# Redesigning a minibinder against a VapC family toxin, one variant at a time

The target is a type II toxin-antitoxin system VapC family toxin from Sphingomonas.

Target sequence: MRLLLDTHFLIWMVIDPGEIGRREKVLISRNDLVVSPVSIWELRNKWQKHGGNKSRRDLLDPSVALAYVIGTGLELAPLTGEDCAAALDTLMPHHDPFDEMLLIHAQRLGAKLLTRDTQLVDHPLAISA

Starting design, a 63-residue minibinder and the first reference: QKPSPPSIVIALYLGKPDAEEALKQAKEINDEEWEEIAKEAKKRGIDPEQVKRRFEFLKELFQ

Structures and binding outcomes alike are computed, the latter from how a structure prediction model scores each interface; nothing here was measured.

## E20L

Would you be so kind as to tell me whether the E20L variant of this binder is predicted to bind the target more tightly or more loosely than the reference does?

Far more loosely, unfortunately, by the model's reckoning, so the starting design remains the reference. Glu20 sits on the binder's second helix, where its negative charge forms a salt bridge with the target's Arg22. With Leu20 the model finds no dependable placement for the binder, so no replacement contacts can be described. A likely reason is that leucine, uncharged and purely hydrophobic, has little to offer a positively charged arginine.

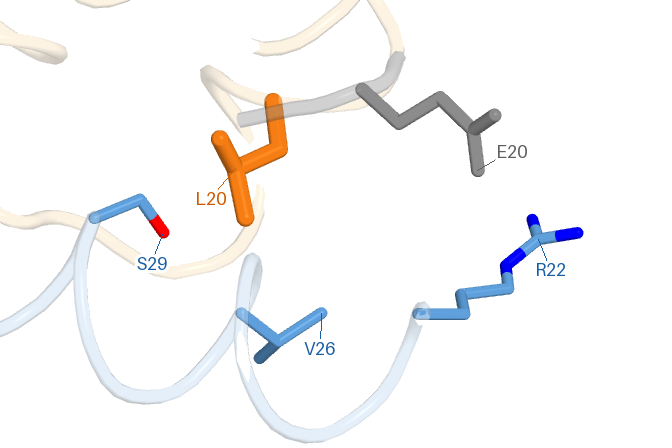
Close-up of E20L, with the old side chain in gray, the new one in orange and the target's Arg22, Val26 and Ser29 in blue. Throughout, dashed lines are the polar contacts of just the one model drawn; the text goes by what most predictions agree on, which may be fewer bonds.

## G15R/E20W

Does G15R/E20W compromise predicted binding relative to the reference?

Yes, it is predicted to compromise it, and the reference stays as it was. Gly15, in a binder loop, makes only slight contact with the target's Ser29 and Arg30, while Glu20 holds the salt bridge to Arg22. Neither Arg15 nor Trp20 ends up in a pose that can be trusted. The variant gives up a negative charge facing Arg22 and adds a positive one near Arg30, which may well create repulsion. The two substitutions arrive together, so their shares of the loss cannot be separated.

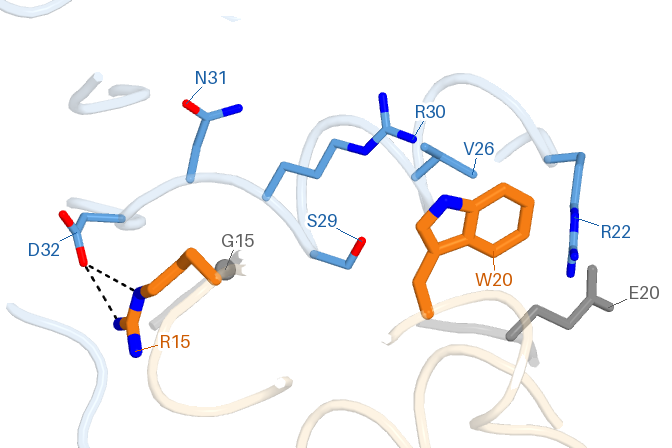
Close-up of G15R and E20W, with the target's Arg22, Val26, Ser29, Arg30, Asn31 and Asp32.

## E20D/L58F

Does E20D/L58F give this binder better predicted affinity for the target than the reference has?

No, far poorer affinity is predicted, and the reference is unchanged. E20D keeps the negative charge opposite the target's Arg22 but places it on a shorter side chain. L58F, on the binder's fourth helix, puts a bulky aromatic ring where leucine packs against the target's Ser29. The model cannot place either new side chain with confidence. The shorter reach of aspartate, the extra bulk of phenylalanine, or both could be responsible; this variant does not tell them apart.

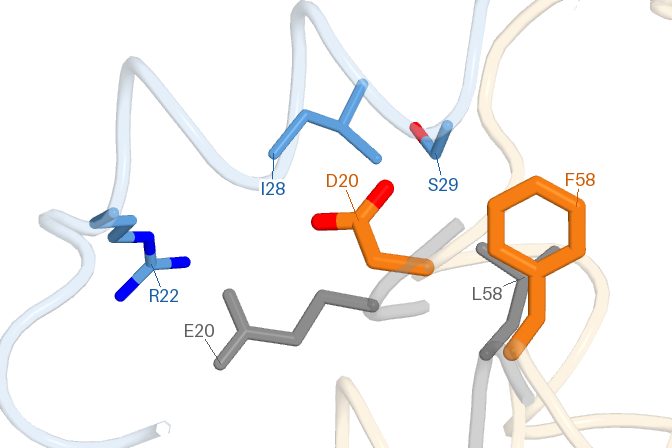
Close-up of L58F and E20D, with the target's Arg22, Ile28 and Ser29.

## S4T/E60R

Judge the S4T/E60R variant: does predicted binding to the target drop?

No, it climbs, according to the model, and this variant becomes the reference. Residue 4 lies in a loop and has no lasting contact with the target as either serine or threonine. Residue 60, on the fourth helix, is different: Glu60 touches nothing consistently, whereas the side chain of Arg60 hydrogen-bonds to the backbone of the target's Met13 and Val14 and lies against Pro17. The long, polar arginine probably helps by reaching a surface that glutamate left unused, although S4T was never tested apart from it.

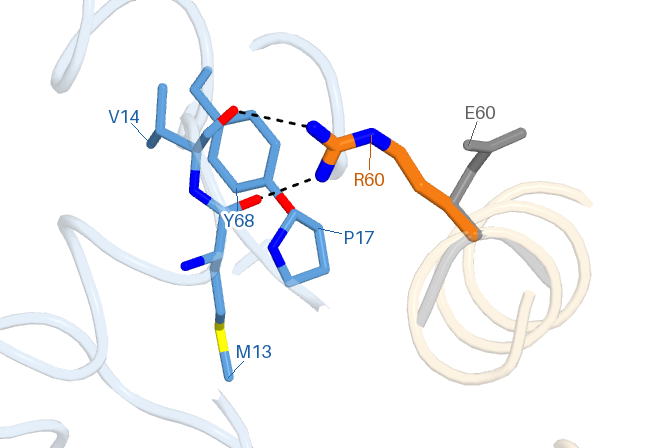
Close-up of E60R, with the target's Met13, Val14, Pro17 and Tyr68.

## G15D/R54V/L61E

Would you kindly say whether the G15D/R54V/L61E variant is expected to bind the target more tightly or more loosely than the reference?

Much more loosely, by prediction, so the reference keeps its place. In the reference, the side chain of Arg54 hydrogen-bonds to the backbone of the target's Ile28, Ser29 and Asn31. Leu61 packs on Lys25 and Ile28, and its own backbone also hydrogen-bonds to Lys25. Gly15 contributes little. Valine cannot form Arg54's side-chain hydrogen bonds, and glutamate puts a charge where a hydrophobic side chain had been, so either change could plausibly hurt. The model offers no reliable pose for the variant, and the three substitutions cannot be ranked.

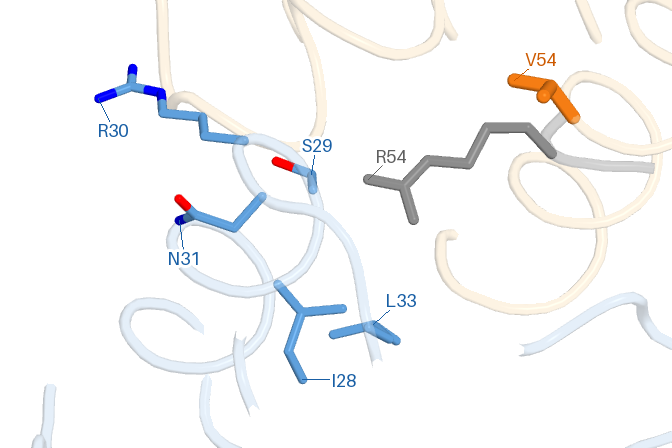
Close-up of R54V, laid onto the earlier design's pose, with the target's Ile28, Ser29, Arg30, Asn31 and Leu33.

## K59A

Does K59A compromise predicted binding relative to the reference?

No, it is predicted to match it, and the reference is kept. Lys59 is on the fourth helix, among residues that do meet the target, but has no steady contact of its own. Ala59 has none either. Losing a long, charged side chain probably matters little here because it was not engaging the target in the first place.

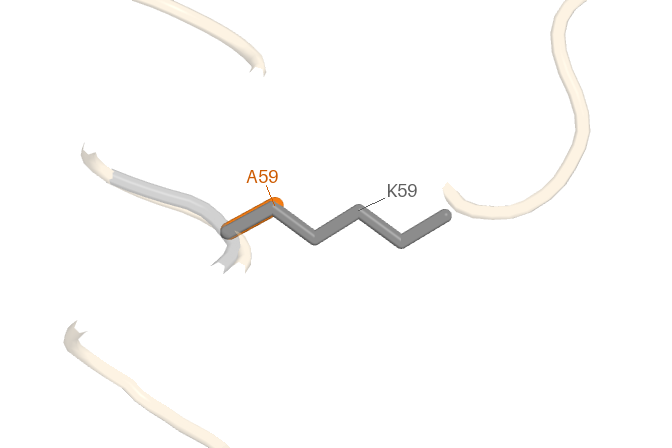
Close-up of K59A, where no target residue is close enough to be drawn.

## A19V/F57L

Does A19V/F57L give this binder better predicted affinity for the target than the reference has?

No, about equal affinity is predicted, and the reference does not change. On the second helix, Ala19 only grazes the target's Ser29, while the larger Val19 packs against it. On the fourth helix, Phe57 packs on Met13, Ile28, Leu33 and Leu74; Leu57 keeps all of these except Ile28. Perhaps the small gain at one position offsets the small loss at the other, but the pair was scored only as a whole.

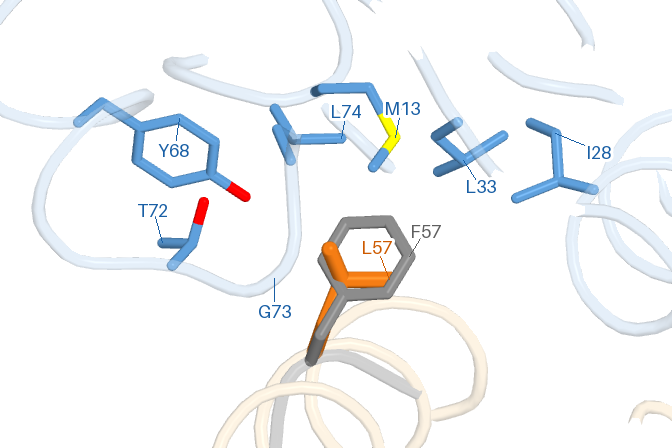
Close-up of F57L, with the target's Met13, Ile28, Leu33, Tyr68, Thr72, Gly73 and Leu74.

## R53M/R54H/L61E

Judge the R53M/R54H/L61E variant: does predicted binding to the target drop?

Yes, it drops a long way in the model, and the reference holds. All three positions are on the fourth helix. Arg53 makes light contact with the target's Ile70, Thr72 and Gly73, Arg54 hydrogen-bonds to the backbone of Ile28, Ser29 and Asn31, and Leu61 packs on Lys25 and Ile28. No trustworthy arrangement emerges for the new side chains. Histidine is shorter than arginine and glutamate is charged where leucine was hydrophobic, so both are plausible culprits, with neither isolated.

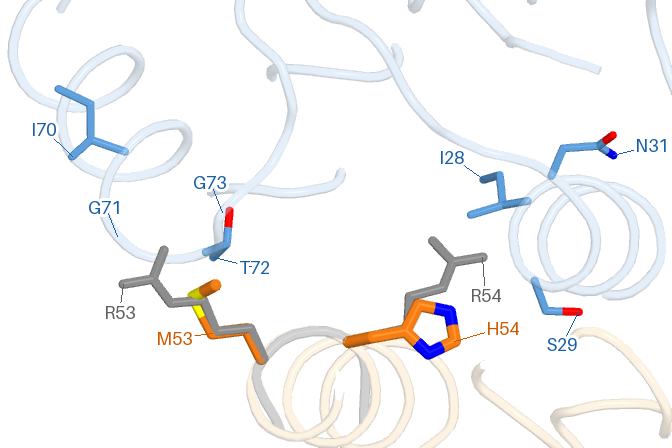
Close-up of R54H and R53M, laid onto the earlier design's pose, with the target's Ile28, Ser29, Asn31, Ile70, Gly71, Thr72 and Gly73.

## G15K/R53M/L61M

Might I ask whether the G15K/R53M/L61M variant is predicted to bind the target more tightly or more loosely than the reference?

More loosely, the model suggests, so the reference stands. This happens despite new contacts: Lys15 packs on the target's Arg30, Asn31 and Asp32 and forms a salt bridge with Asp32, and Met53 packs on Thr72. Met61 retains the backbone hydrogen bond to Lys25, but its side chain now packs on Met13 and Ile20 instead of Lys25 and Ile28. That shift may cost more than the additions return, though the combined result cannot prove it.

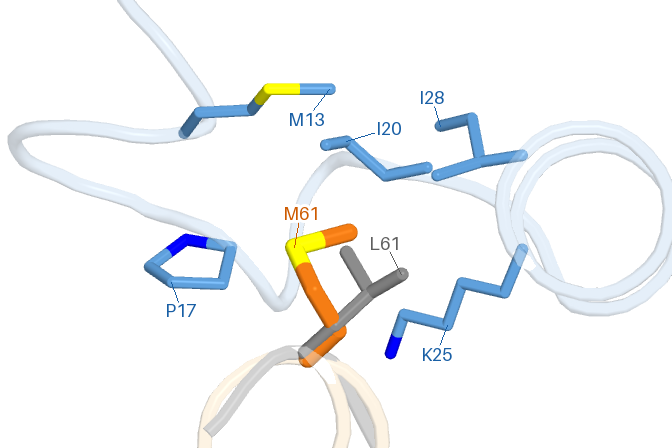
Close-up of L61M, with the target's Met13, Pro17, Ile20, Lys25 and Ile28.

## A19E/F57Y/F62Y

Does A19E/F57Y/F62Y compromise predicted binding relative to the reference?

Yes, it is predicted to compromise it severely, and the reference remains. Phe57 packs on the target's Met13, Ile28, Leu33 and Leu74, and Phe62, further along the same helix, packs on Lys25 and Ser29. Ala19 scarcely meets Ser29. The model reaches no firm pose with the replacements. Each tyrosine adds a polar hydroxyl to a ring that had been purely hydrophobic, which may suit the greasy surroundings of residue 57 poorly. A19E adds a charge as well, so the cause stays open.

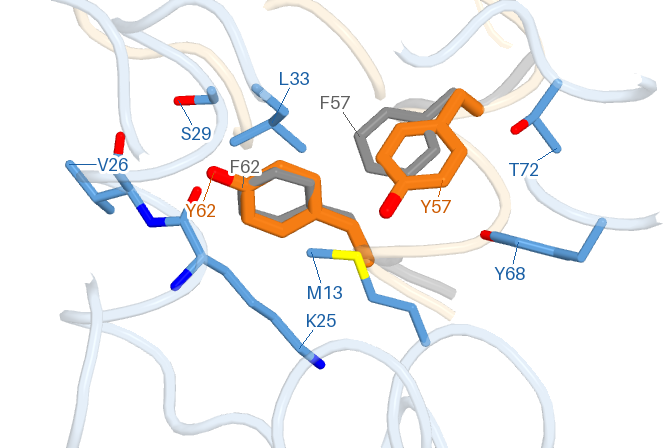
Close-up of F57Y and F62Y, laid onto the earlier design's pose, with the target's Met13, Lys25, Val26, Ser29, Leu33, Tyr68 and Thr72.

## K16Q/K24E/E56F

Does K16Q/K24E/E56F give this binder better predicted affinity for the target than the reference has?

Yes, better affinity is predicted, and this variant takes over as the reference. Residue 16 is in a loop, residue 24 on the second helix and residue 56 on the fourth. None has a steady contact with the target, before or after the substitutions. The contacts therefore do not explain the gain, and it cannot be assigned to any one of the three.

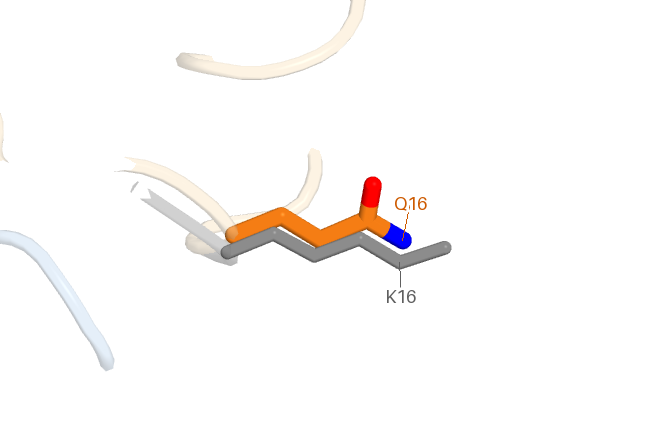
Close-up of K16Q, where no target residue is close enough to be drawn.

## P17A

Judge the P17A variant: does predicted binding to the target drop?

No, it climbs in the model's estimate, and P17A is carried forward in the new reference. The binder's Pro17 is a loop residue without a steady contact, and Ala17 has none either. As a lone substitution, it does earn the credit for the predicted gain. Alanine lacks proline's rigid ring, so an effect within the binder itself is possible, but the contacts give no evidence for it.

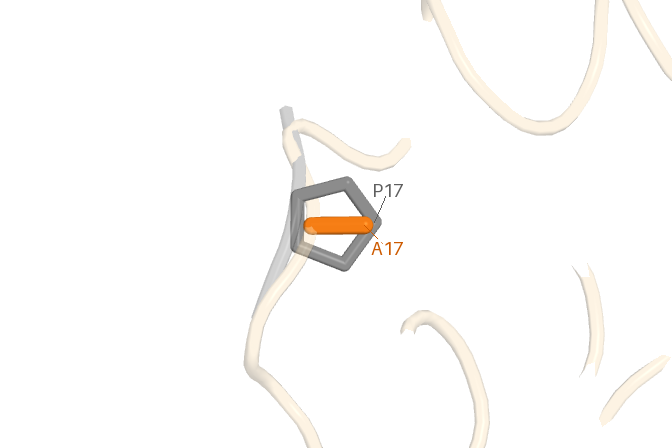
Close-up of P17A in the binder, where no target residue is close enough to be drawn.

## R54I/L61Y

Could you tell me whether the R54I/L61Y variant is predicted to bind the target more tightly or more loosely than the reference?

Far more loosely, on the model's evidence, so the reference is retained. Ile54 cannot reproduce the hydrogen bonds that Arg54's side chain makes to the backbone of the target's Ile28, Ser29 and Asn31. Tyr61 replaces the leucine that packs on Lys25 and Ile28 with something larger and more polar. The resulting pose is too uncertain to read, and the pair leaves open which substitution does the greater harm.

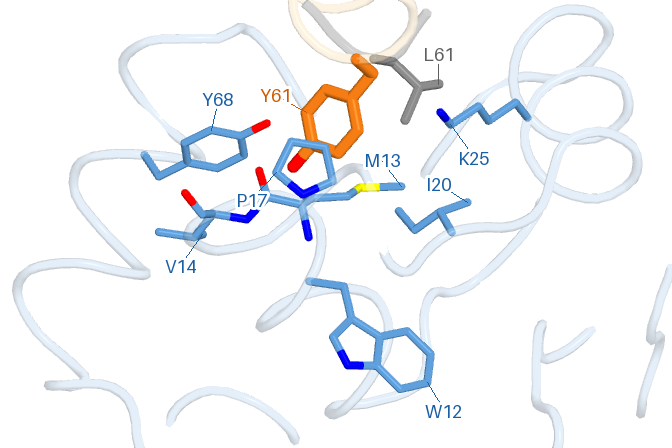
Close-up of L61Y, laid onto the earlier design's pose, with the target's Trp12, Met13, Val14, Pro17, Ile20, Lys25 and Tyr68.

## L61Y

Does L61Y, on its own, compromise predicted binding relative to the reference?

Yes, it is predicted to compromise it badly, and the reference is not replaced. Yet Tyr61 looks well occupied: its side chain hydrogen-bonds to the backbone of the target's Met13 and to Tyr68, it packs on Met13, Pro17 and Ile20, and its backbone keeps the hydrogen bond to Lys25. What disappears is leucine's packing on Lys25 and Ile28, along with Phe57's contact with Ile28 and Arg60's with Pro17. The bulkier tyrosine may be disturbing its neighbors, but the contacts alone do not fully account for so large a fall.

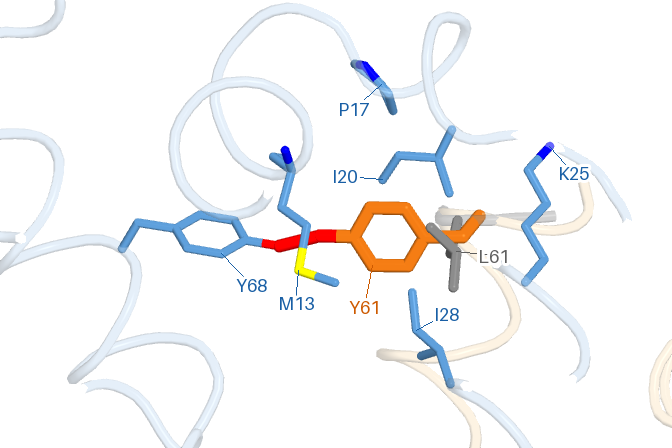
Close-up of L61Y, with the target's Met13, Pro17, Ile20, Lys25, Ile28 and Tyr68.

## G15S/F57L/Q63E

Does G15S/F57L/Q63E give this binder better predicted affinity for the target than the reference has?

No, far poorer affinity is predicted, and the reference stays put. Ser15 gains a side-chain hydrogen bond to the backbone of the target's Arg30 and packs on that residue. Leu57 still packs on Met13 and Leu74 but loses Phe57's contacts with Ile28 and Leu33. Gln63's faint touch on Lys25 vanishes with Glu63. The smaller Leu57 may cover less of the hydrophobic surface, but F57L also appeared in a variant that matched its reference, so it cannot be blamed alone.

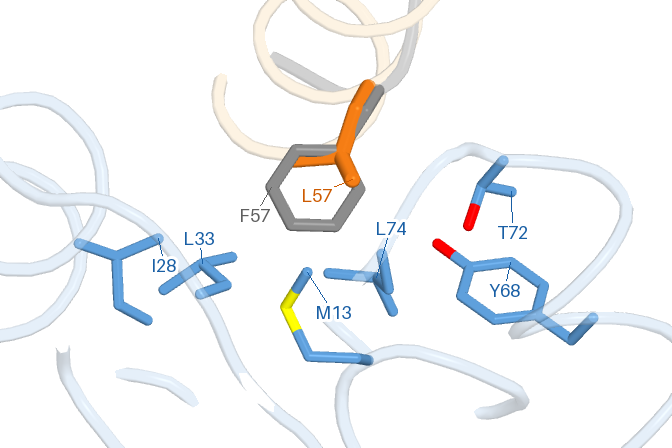
Close-up of F57L, with the target's Met13, Ile28, Leu33, Tyr68, Thr72 and Leu74.

## L61N

Judge the L61N variant: does predicted binding to the target drop?

Yes, it drops steeply in the prediction, and the reference carries on. Leu61's side chain packs on the target's Lys25 and Ile28, and its backbone hydrogen-bonds to Lys25. With Asn61 the model no longer settles on a convincing pose. The likely problem is polarity: asparagine is a poor stand-in for a hydrophobic side chain beside Ile28. As the only substitution, it bears the predicted loss by itself.

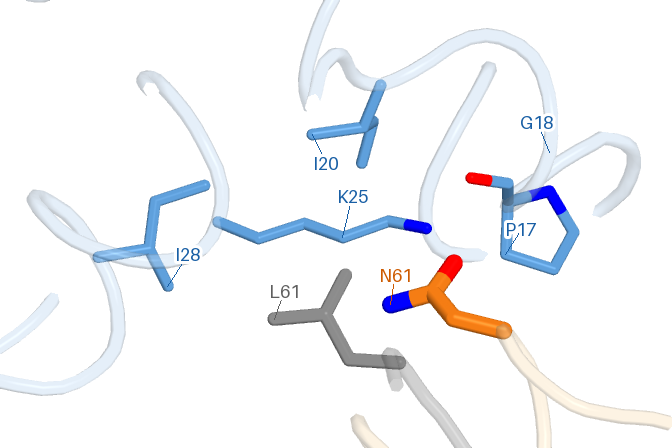
Close-up of L61N, with the target's Pro17, Gly18, Ile20, Lys25 and Ile28.

## E20D/R60V/F62T

Would you tell me whether the E20D/R60V/F62T variant is predicted to bind the target more tightly or more loosely than the reference?

Far more loosely, it is predicted, leaving the reference in place. Three contacting residues change at once: Glu20, paired with the target's Arg22; Arg60, hydrogen-bonded to the backbone of Met13 and Val14 and packed on Pro17; and Phe62, packed on Lys25 and Ser29. Their replacements have no clear pose. All three are smaller, and Val60 cannot make arginine's side-chain hydrogen bonds, so a loss of reach is a reasonable guess, but not one that singles out a position.

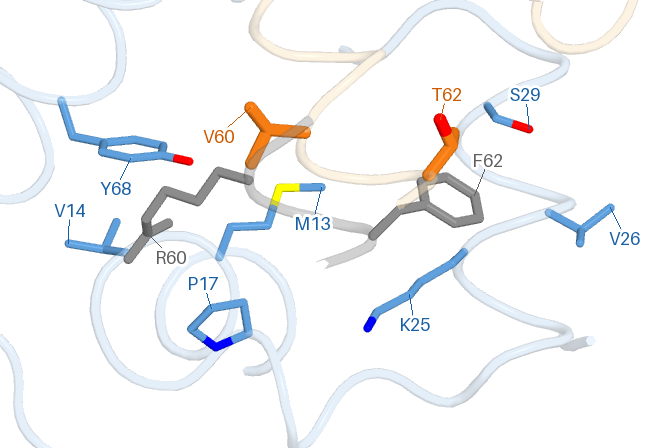
Close-up of R60V and F62T, with the target's Met13, Val14, Pro17, Lys25, Val26, Ser29 and Tyr68.

## E20Y

Does E20Y compromise predicted binding relative to the reference?

No, it is predicted to match it, so the reference is kept. Tyr20 loses the salt bridge that Glu20 makes with the target's Arg22 but packs against that same arginine. An aromatic ring can sit favorably beside a positive charge, which may compensate for the missing one.

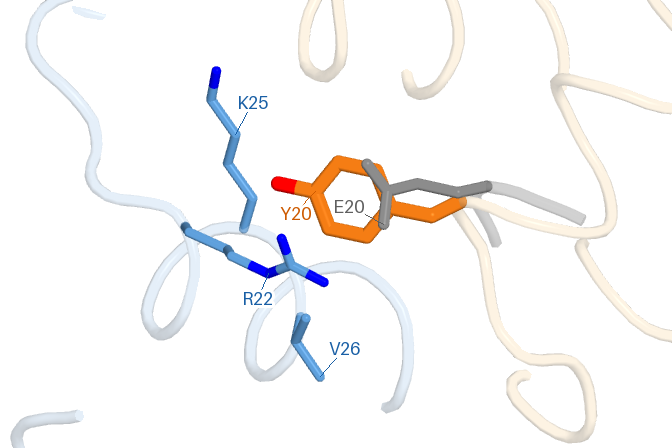
Close-up of E20Y, with the target's Arg22, Lys25 and Val26.

## The best design

The best design overall is the reference that emerged from P17A. It carries S4T, K16Q, P17A, K24E, E56F and E60R, and is predicted to bind far better than the starting design.

Final sequence: QKPTPPSIVIALYLGQADAEEALEQAKEINDEEWEEIAKEAKKRGIDPEQVKRRFFFLKRLFQ

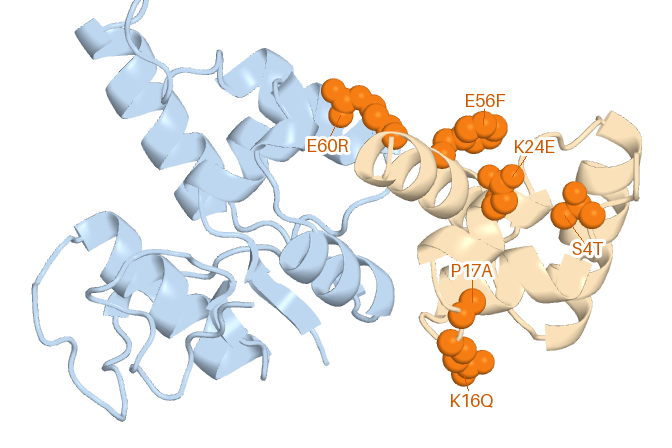
The whole final complex, with the target in pale blue, the binder in pale orange and the side chains that differ from the start as orange spheres.

## What this target wants from a binder

The predictions favor a fourth helix that combines hydrophobic side chains with long, polar arginines. Position 61 has the clearest requirement: leucine. Tyrosine and asparagine each fail there alone, and methionine and glutamate appear only in losing combinations. Phenylalanine at 57 suits the target's Met13, Ile28, Leu33 and Leu74; leucine there gives mixed results, and tyrosine was tried only in a losing group. Keeping Phe62 and Leu58 is sensible, though neither was tested alone.

Arginine at 54 reaches the target's backbone at Ile28, Ser29 and Asn31. Every replacement coincided with a large predicted loss, but always alongside a change at 61. Arginine at 60 finds Met13, Val14 and Pro17, and probably contributed to a gain. Arg53, which in the final model hydrogen-bonds to the backbone of Ile70 and packs on Thr72, is worth keeping on weaker evidence.

On the second helix, position 20 should answer the target's Arg22 with glutamate or, about equally well, tyrosine. Leucine is best avoided, and aspartate and tryptophan have only losing combinations behind them. New contacts from the loop at position 15 never came with a predicted improvement.

Finally, contacts are not everything: P17A improved the prediction without touching the target, while L61Y gained contacts and fell far behind. The predictions favor protecting the hydrophobic packing around Leu61 before adding new contacts elsewhere.